How does a binder grip a patch of protein where charged side chains, hydrophobic ones and bare backbone lie side by side? Each polar group it buries gives up water and needs a new partner, while each nonpolar surface needs a close fit. Here the target is the ribonuclease P protein component of a Clostridiales bacterium, and the binder is a nanobody.

Target sequence: MQKQYRLTGSRSFDYLYKRGAVYKNHILVLYVAKSKFSLPKVGFSVGKKVGGSVQRNRTKRRLREAFRRELEHIAVGYNYVIVARSGSAERSYDEMREAMISLLKQAGKYALSSEE

Starting nanobody: QVQLVESGGGVVQPGRSLRLSCAASGSLSRYRVIGWYRQAPGKQRELVASIQVRVKRTNYADSVKGRFTISRDNSKNTMYLQMNSLKPEDTAVYYCYAIDRLSLYFDYDRSYDYWGQGTQVTVSS

A model of the two together, with the target as the first chain:
């Protein structure tokens, strides 16, 4: 994940948790809040309920790659926090990517290439 | 070399309109995001308006919504900022900017953003 897209600092995460719109499925939770029209920044939260440190790091890396792969389709001008739920531990990469896309669509923050 | 050239700045009275233009060297389809920033004296540079090129999504700063409109003409490789109902607080240097689509694929050690030289907009009575 490029540094320019990383949400950093506990205050930034806390703002999203408290003020962001929330969307969830059985794999992930998505928090979304407006920002000052910068490139999207994203943070990932993978807690101990997902597994041990190796599994948590693997899950975080897969979420980062899924978000990066979809960057062109993700709305700019917003910040995002993506929380892995315990059900994410046994999901394939493709299942996690599709779960992420589904939440971004529910939030109205995912678009395919448009027609004229 | 990417070049972005702004034009259309000037001095106007409150309530009037200006149209800024930004001519890009080469096709607009090369860019992921195109848009306008501004910097008022003593303030940080802030985003005014942007287009996500391939998905045709526009975004506006809250302070300009309803008054400013970003658009583009792909045949002229040019983007525009129509600024209506101008206020003194809109006084700033306005910068055209663009982000190369290559930013989707390559490593973190490069900058893929490009900036014009800026054009002054002054709104005063």
């Amino acid at each position: 994940m490029q540094k320019q897209y990383r949400l950093t600092g506990s205050r930034s995460f806390d703002y999203l948790y408290k003020r962001g719109a929330v969307y969830k499925n059985h794999i992930l939770v998505l928090y979304v809040a407006k920002s000052k029209f910068s490139l999207p920044k994203v943070g990932f939260s993978v807690g101990k309920k997902v597994g041990g440190s190796v599994q948590r790091n693997r899950t975080k890396r897969r979420l980062r790659e899924a978000f990066r792969r979809e960057l062109e389709h993700i709305a700019v001008g917003y910040n995002y926090v993506i929380v892995a739920r315990s059900g994410s531990a046994e999901r394939s990469y493709d299942e996690m990517r599709e779960a992420m896309i589904s939440l971004l669509k529910q939030a109205g923050k995912y678009a395919l290439s448009s027609e004229e | 070399q990417v070049q972005l050239v702004e034009s259309g700045g000037g001095v106007v009275q409150p309530g009037r309109s200006l149209r800024l233009s930004c001519a890009a060297s080469g096709s607009l389809s090369r860019y992921r995001v195109i848009g306008w920033y501004r910097q008022a004296p003593g303030k940080q540079r802030e985003l005014v308006a942007s287009i996500q090129v391939r998905v045709k999504r526009t975004n506006y700063a809250d302070s300009v919504k309803g008054r400013f409109t970003i658009s583009r003409d792909n045949s002229k490789n040019t983007m525009y900022l129509q600024m209506n109902s101008l206020k003194p607080e809109d006084t700033a240097v306005y910068y055209c900017y663009a982000i190369d689509r290559l930013s989707l694929y390559f490593d973190y050690d490069r900058s893929y953003d490009y900036w014009g030289q800026g054009t002054q907009v002054t709104v005063s009575s």

All structures and binding changes described here are a computer model's predictions, not experimental observations. Numbering runs sequentially along each chain and follows no antibody scheme. Replacements are always in the nanobody, and each mutant is compared with the parent sequence, the best design up to that point. Only a mutant that beats the parent is carried forward.

What does Q52R+R101Y do? It is predicted to weaken binding greatly. In the parent, Q52 of CDR2 hydrogen-bonds to the backbone of target I74 and V76, and R101 of CDR3 forms a salt bridge with target E72. The mutant has no reliable modelled position, but arginine may be too long to stand in for the amide, and tyrosine lacks the charge for a salt bridge.

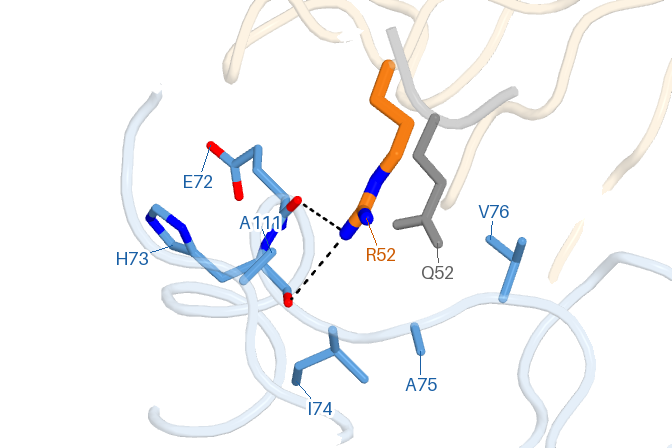
Q52R near target I74, A75 and V76, with the old side chain gray, the new one orange and target residues blue. Each close-up shows one of several predicted models, with close polar atoms joined by dashes; the text goes by what most predictions agree on, which may be fewer bonds.

How does S50R+Q52M+L104Y fare? Predicted binding diminishes sharply, and the model cannot place the mutant with confidence. Methionine lacks the hydrogen-bonding amide of Q52. Bulkier side chains may also crowd position 50, which only grazed target V76, and position 104, where leucine lay against target L71 and E72.

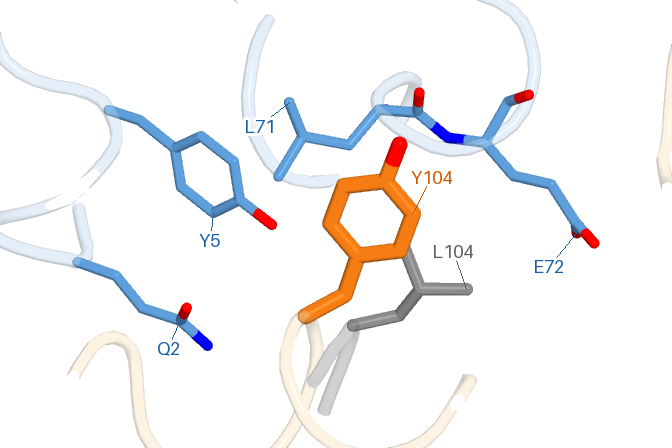
L104Y laid onto the parent's pose, near target Y5, L71 and E72.

What happens with R54H+R101K+F106M? This mutant is predicted to weaken binding, and its pose is uncertain. R54 rested on target E72, while R54 and F106 used their backbones to bond to target S114 and Q2, respectively. Lysine keeps the charge of R101 but may reproduce its reach to target E72 poorly, though any of the replacements could be responsible.

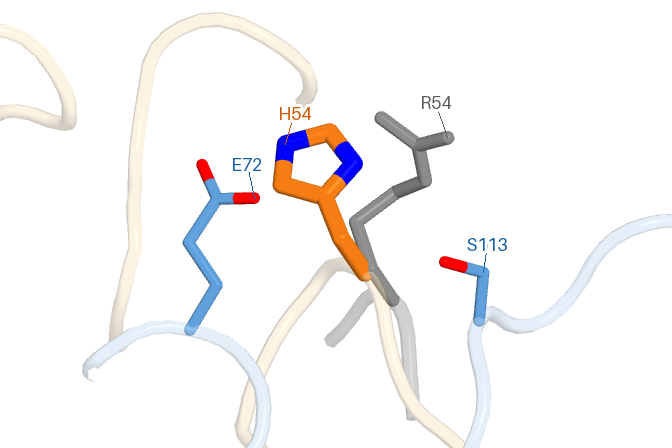
R54H near target E72 and S113.

And K56R+S103A+S111D? It is predicted to diminish binding. K56 leaned on target S114, the backbone of S103 bonded to target Q2, and S111 had no lasting contact. Alanine can still make a backbone bond, and with no dependable pose for the mutant, the contacts leave the decline unexplained.

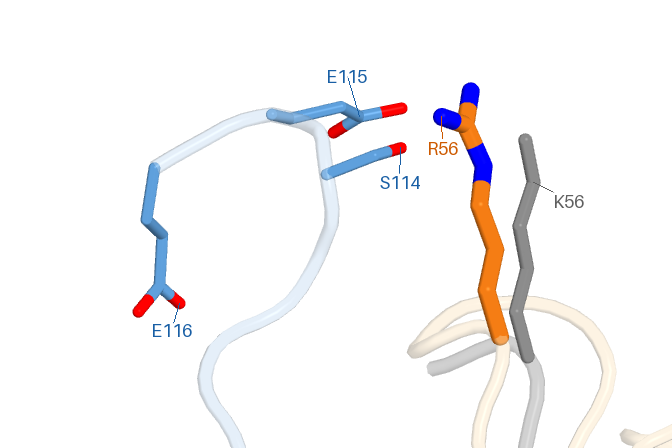
K56R near target S114, E115 and E116.

What comes of R57L+Y108N? The pair is predicted to strengthen binding and becomes the parent sequence. In CDR2, R57 touched target A75 and bonded to the backbone of target G108. Leucine gives up that bond but nestles against both A75 and A111 of the target, small nonpolar residues that plausibly suit it. N108 lets go of target Q2, and R54 leaves target E72. Meanwhile, N59 gains packing on target Y78, and the S103 backbone bonds to target Q4 and Y5. The credit cannot be divided between the replacements.

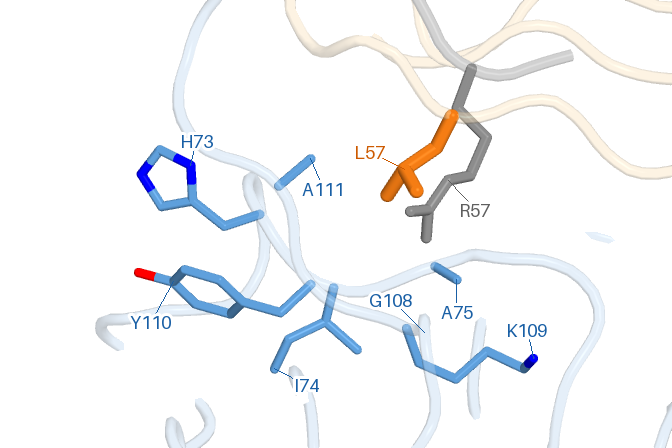
R57L near target A75, G108 and A111.

What is the effect of R54Y+L104H+F106D? Binding is predicted to weaken, and the nanobody shifts. D106 makes a salt bridge with target R64, where phenylalanine only brushed target Q2 and Q4. Y54 meets target E72 and S113 but loses the backbone bond to S114, and H104 lies on target R68 and L71. R32 trades its bonds to target Y5 and L71 for a salt bridge with E72 and packing on L71, while L57 leaves target A75. The new charge pairs apparently do not repay what is lost.

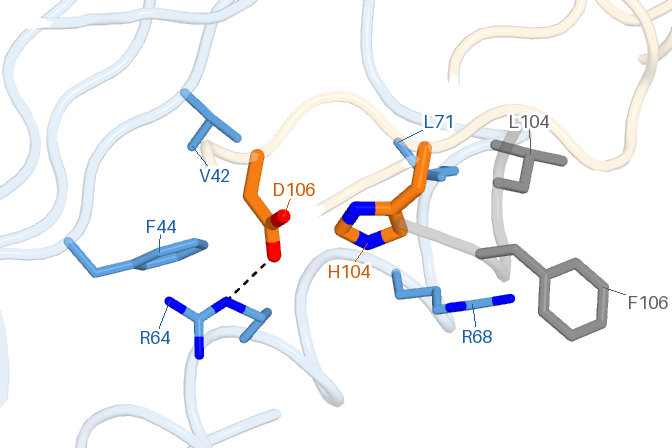
L104H and F106D near target R64, R68 and L71, with the parent laid onto the new pose.

Where does R54P+Y97T+R110L lead? It leads to a steep fall in predicted binding, with no trustworthy pose. Proline lacks an amide hydrogen and constrains the chain, which could disrupt the backbone pairing of position 54 with target S114. Threonine may be too short to reach target S38 as Y97 did. R110 had no regular partner to lose.

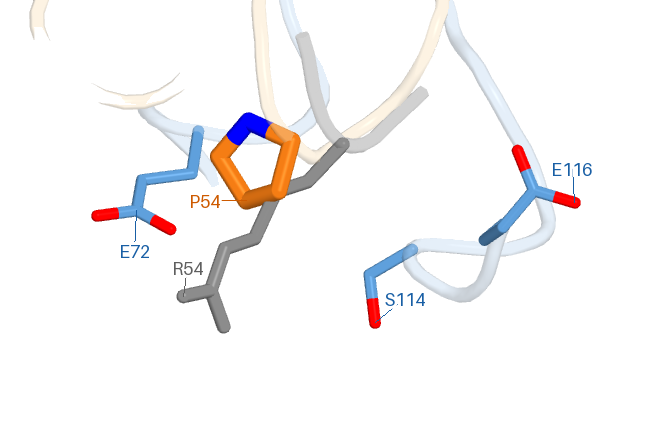
R54P near target E72, S114 and E116.

How about R32Y+Q52D+R54T+F106L? It is predicted to diminish binding greatly, and its placement is unresolved. The replacements remove the CDR1 arginine that bonded to target Y5 and L71, alter the residue paired with target S114, and shrink a lightly engaged phenylalanine. Aspartate at 52 is a plausible culprit, since it is shorter than glutamine and cannot donate hydrogen bonds to backbone carbonyls.

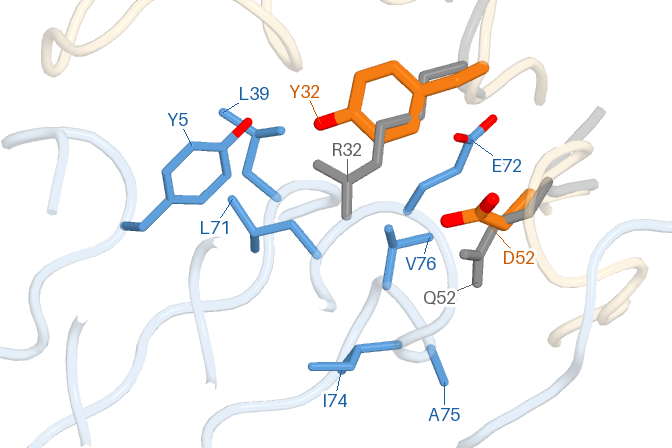
R32Y and Q52D laid onto the parent's pose, near target Y5, L71, I74 and V76.

What does the model make of R32I+R101Y+L104F+F106L? It predicts much weaker binding and finds no convincing pose. Isoleucine cannot supply the side-chain hydrogen bonds of R32, and tyrosine forfeits the salt bridge from R101 to target E72. With the leucine on target L71 and E72 also enlarged, several neighboring contacts may suffer at once.

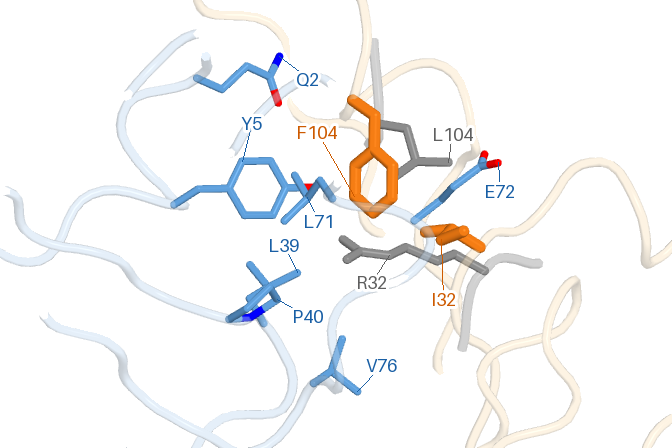
L104F and R32I near target Y5, L39, L71 and E72.

What follows from R101G+S103N+Y112A? The mutant is predicted to weaken binding. Glycine abandons the salt bridge with target E72, and N103 only skims target Y5 and L71, whereas the serine's backbone bonded to target Q4 and Y5. Position 112 stays out of steady contact. In a shifted pose, R32 pairs with target E72 at the cost of its former hydrogen bonds, which seems an inadequate substitute.

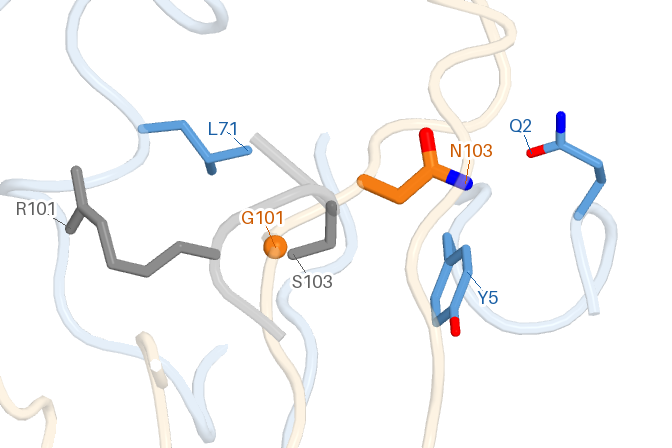
S103N and R101G near target Q2, Y5 and L71, with the parent laid onto the new pose.

How does V33Y+I99V+F106N compare? Predicted binding diminishes. Y33 keeps the valine's contact with target V76 and adds S38, but the shorter V99 hardly reaches target L39, against which isoleucine packed. Position 106 remains marginal, and N59 loses its packing on target Y78. Looser hydrophobic contact may outweigh the tyrosine's extra reach.

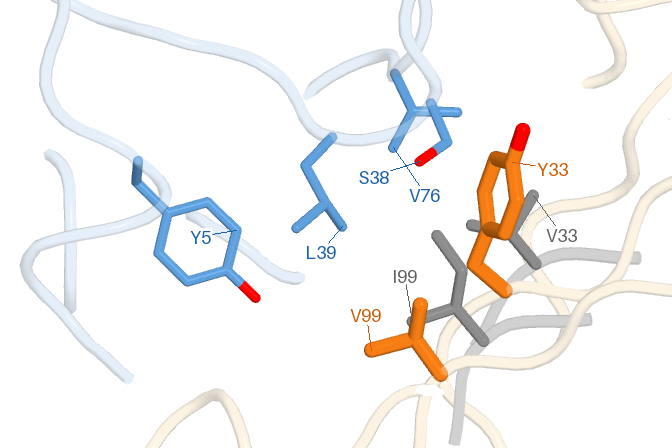
V33Y and I99V near target S38, L39 and V76.

What about Q52F+N59K? The pair is predicted to weaken binding severely and yields no credible pose. Both original amides bonded to the backbone of target V76, and N59 also engaged target Y78. Phenylalanine offers no side-chain hydrogen bond, and lysine brings length and charge, so this stretch of target backbone probably loses well-fitted partners.

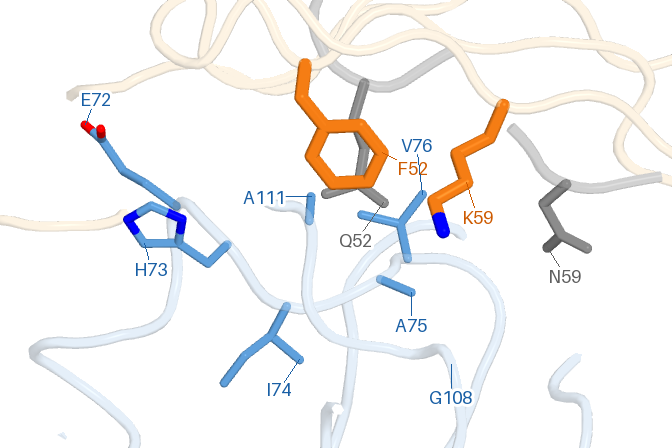
Q52F and N59K near target I74, A75 and V76.

What does R32Y+Y105D+R110G bring? It is predicted to boost binding and becomes the parent sequence. Y32 gives up the arginine's bonds to target Y5 and L71 and lies against target E72 and V76. D105 makes a backbone bond to target Q2, which tyrosine only brushed, and G110 comes just within reach of target Q4. Q52 gains a bond to the backbone of target E72, framework L47 pairs with target K36, and F106 meets target R68, although some contacts with target Q2 and Y78 lapse. Since R32Y also appeared alongside Q52D in a mutant predicted to bind far more weakly, its companions evidently matter.

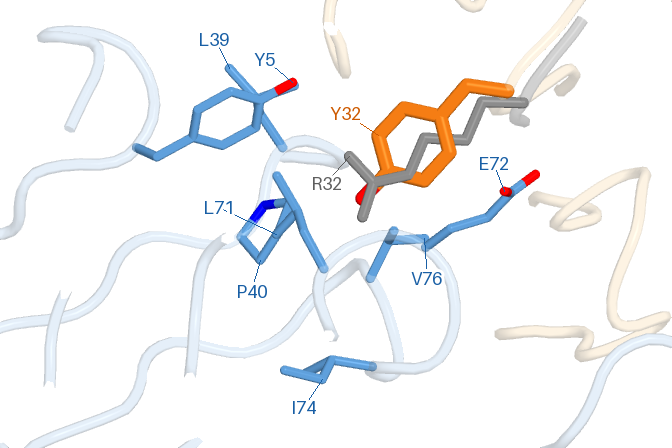
R32Y near target Y5, L71, E72 and V76.

What results from V55I+L104M+D109V? Binding is predicted to weaken. I55 still touches target H73 and A111 but swaps L112 for S113, and neighboring L57 loses target A111. M104 keeps the leucine's partners, and V109 drops a faint contact with target Q2. The larger residue at 55 may unsettle a snug fit, though the contact changes are modest.

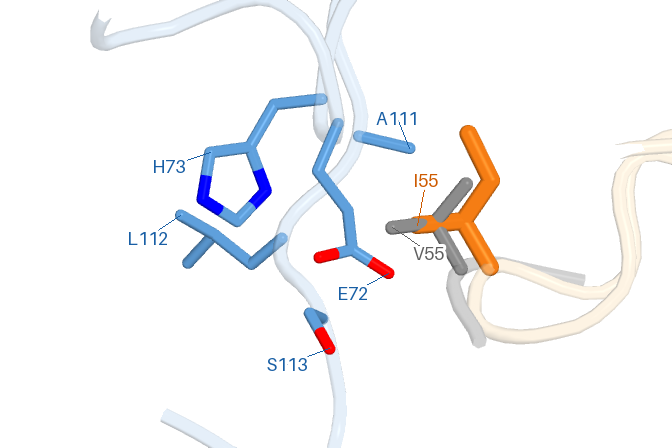
V55I near target H73, A111, L112 and S113.

How does L28F+N59T+I99F+D113P behave? It is predicted to strengthen binding and takes over as the parent sequence. T59 preserves the asparagine's bond to the backbone of target V76 and exchanges a bond to target K34 for packing on Y78, a role that suits threonine's hydroxyl and methyl groups. F99 remains on target L39, perhaps covering it more fully than isoleucine. Positions 28 and 113 make no steady contact before or after, so any contribution from them is presumably indirect.

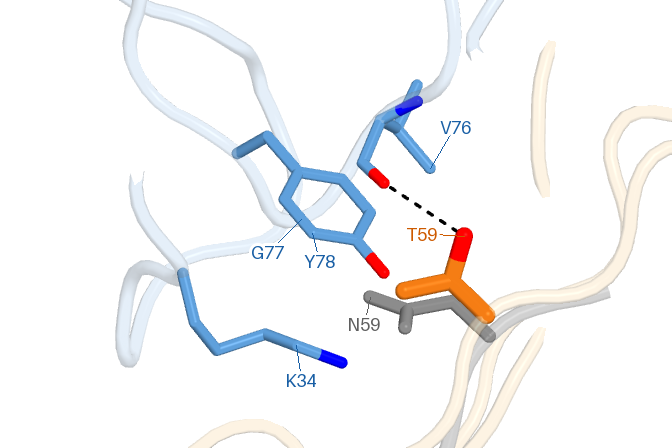
N59T near target K34, V76 and Y78.

What happens with Y32T+K56S? It is predicted to diminish binding sharply, leaving the pose in doubt. In this parent, Y32 spans target L39, E72 and V76, and K56 rests on target S114. Both replacements are much shorter and probably leave gaps.

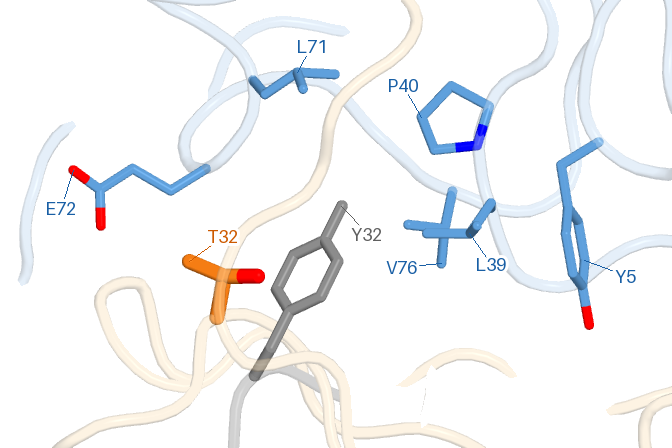
Y32T near target L39, E72 and V76.

And F99K+F106M+D109N? Predicted binding weakens greatly. F106 had come to pack against target M1, Y5, R68 and L71, whereas methionine keeps only the backbone bond to target Q2. K99 bonds to target Q4 but sets a charged residue against hydrophobic target L39, and N109 stays peripheral. Bonds from Q52 to target E72 and from S103 to target Y5 also vanish. Losing the aromatic packing is a likely cause.

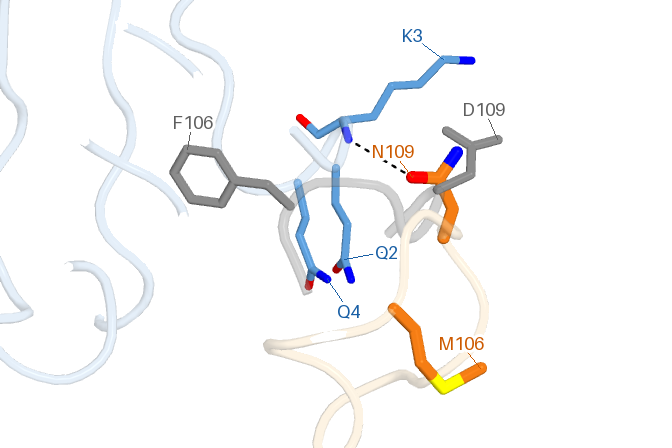
F106M and D109N near target Q2, K3 and Q4, with the parent laid onto the new pose.

Which design comes out best? It carries L28F+R32Y+R57L+N59T+I99F+Y105D+Y108N+R110G+D113P, has a confidently modelled interface, and is predicted to bind far more strongly than the starting nanobody.

Final nanobody: QVQLVESGGGVVQPGRSLRLSCAASGSFSRYYVIGWYRQAPGKQRELVASIQVRVKLTTYADSVKGRFTISRDNSKNTMYLQMNSLKPEDTAVYYCYAFDRLSLDFDNDGSYPYWGQGTQVTVSS

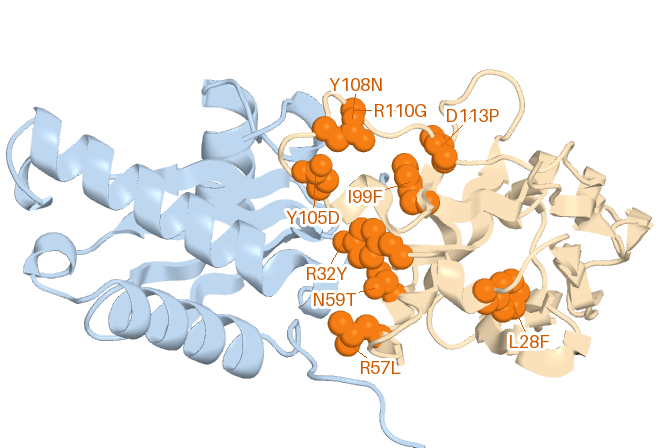
The final complex, with the target pale blue, the nanobody pale orange and side chains that differ from the start as orange spheres.

What does this target want from a binder? The predictions favor compact hydrogen-bonding side chains along its exposed backbone: Q52 for target E72, I74 and V76, and T59 for target V76 and nearby Y78. They favor R101 opposite the charge of target E72, and an undisturbed backbone pairing between R54 and target S114.

Around these polar contacts, they favor well-fitted nonpolar surfaces: V55 and L57 at target A111, Y32 and F99 at target L39, and L104 and F106 at target L71. Framework residues extend the interface along target K34 to S38.

Because the replacements came in groups, individual roles remain inferences. Still, every mutant that replaces Q52, R54, R101, L104 or F106 is predicted to bind more weakly. The predictions therefore favor keeping those residues, avoiding short side chains at 32 and short or charged ones at 99, and not giving up established hydrogen bonds and packing for a new salt bridge.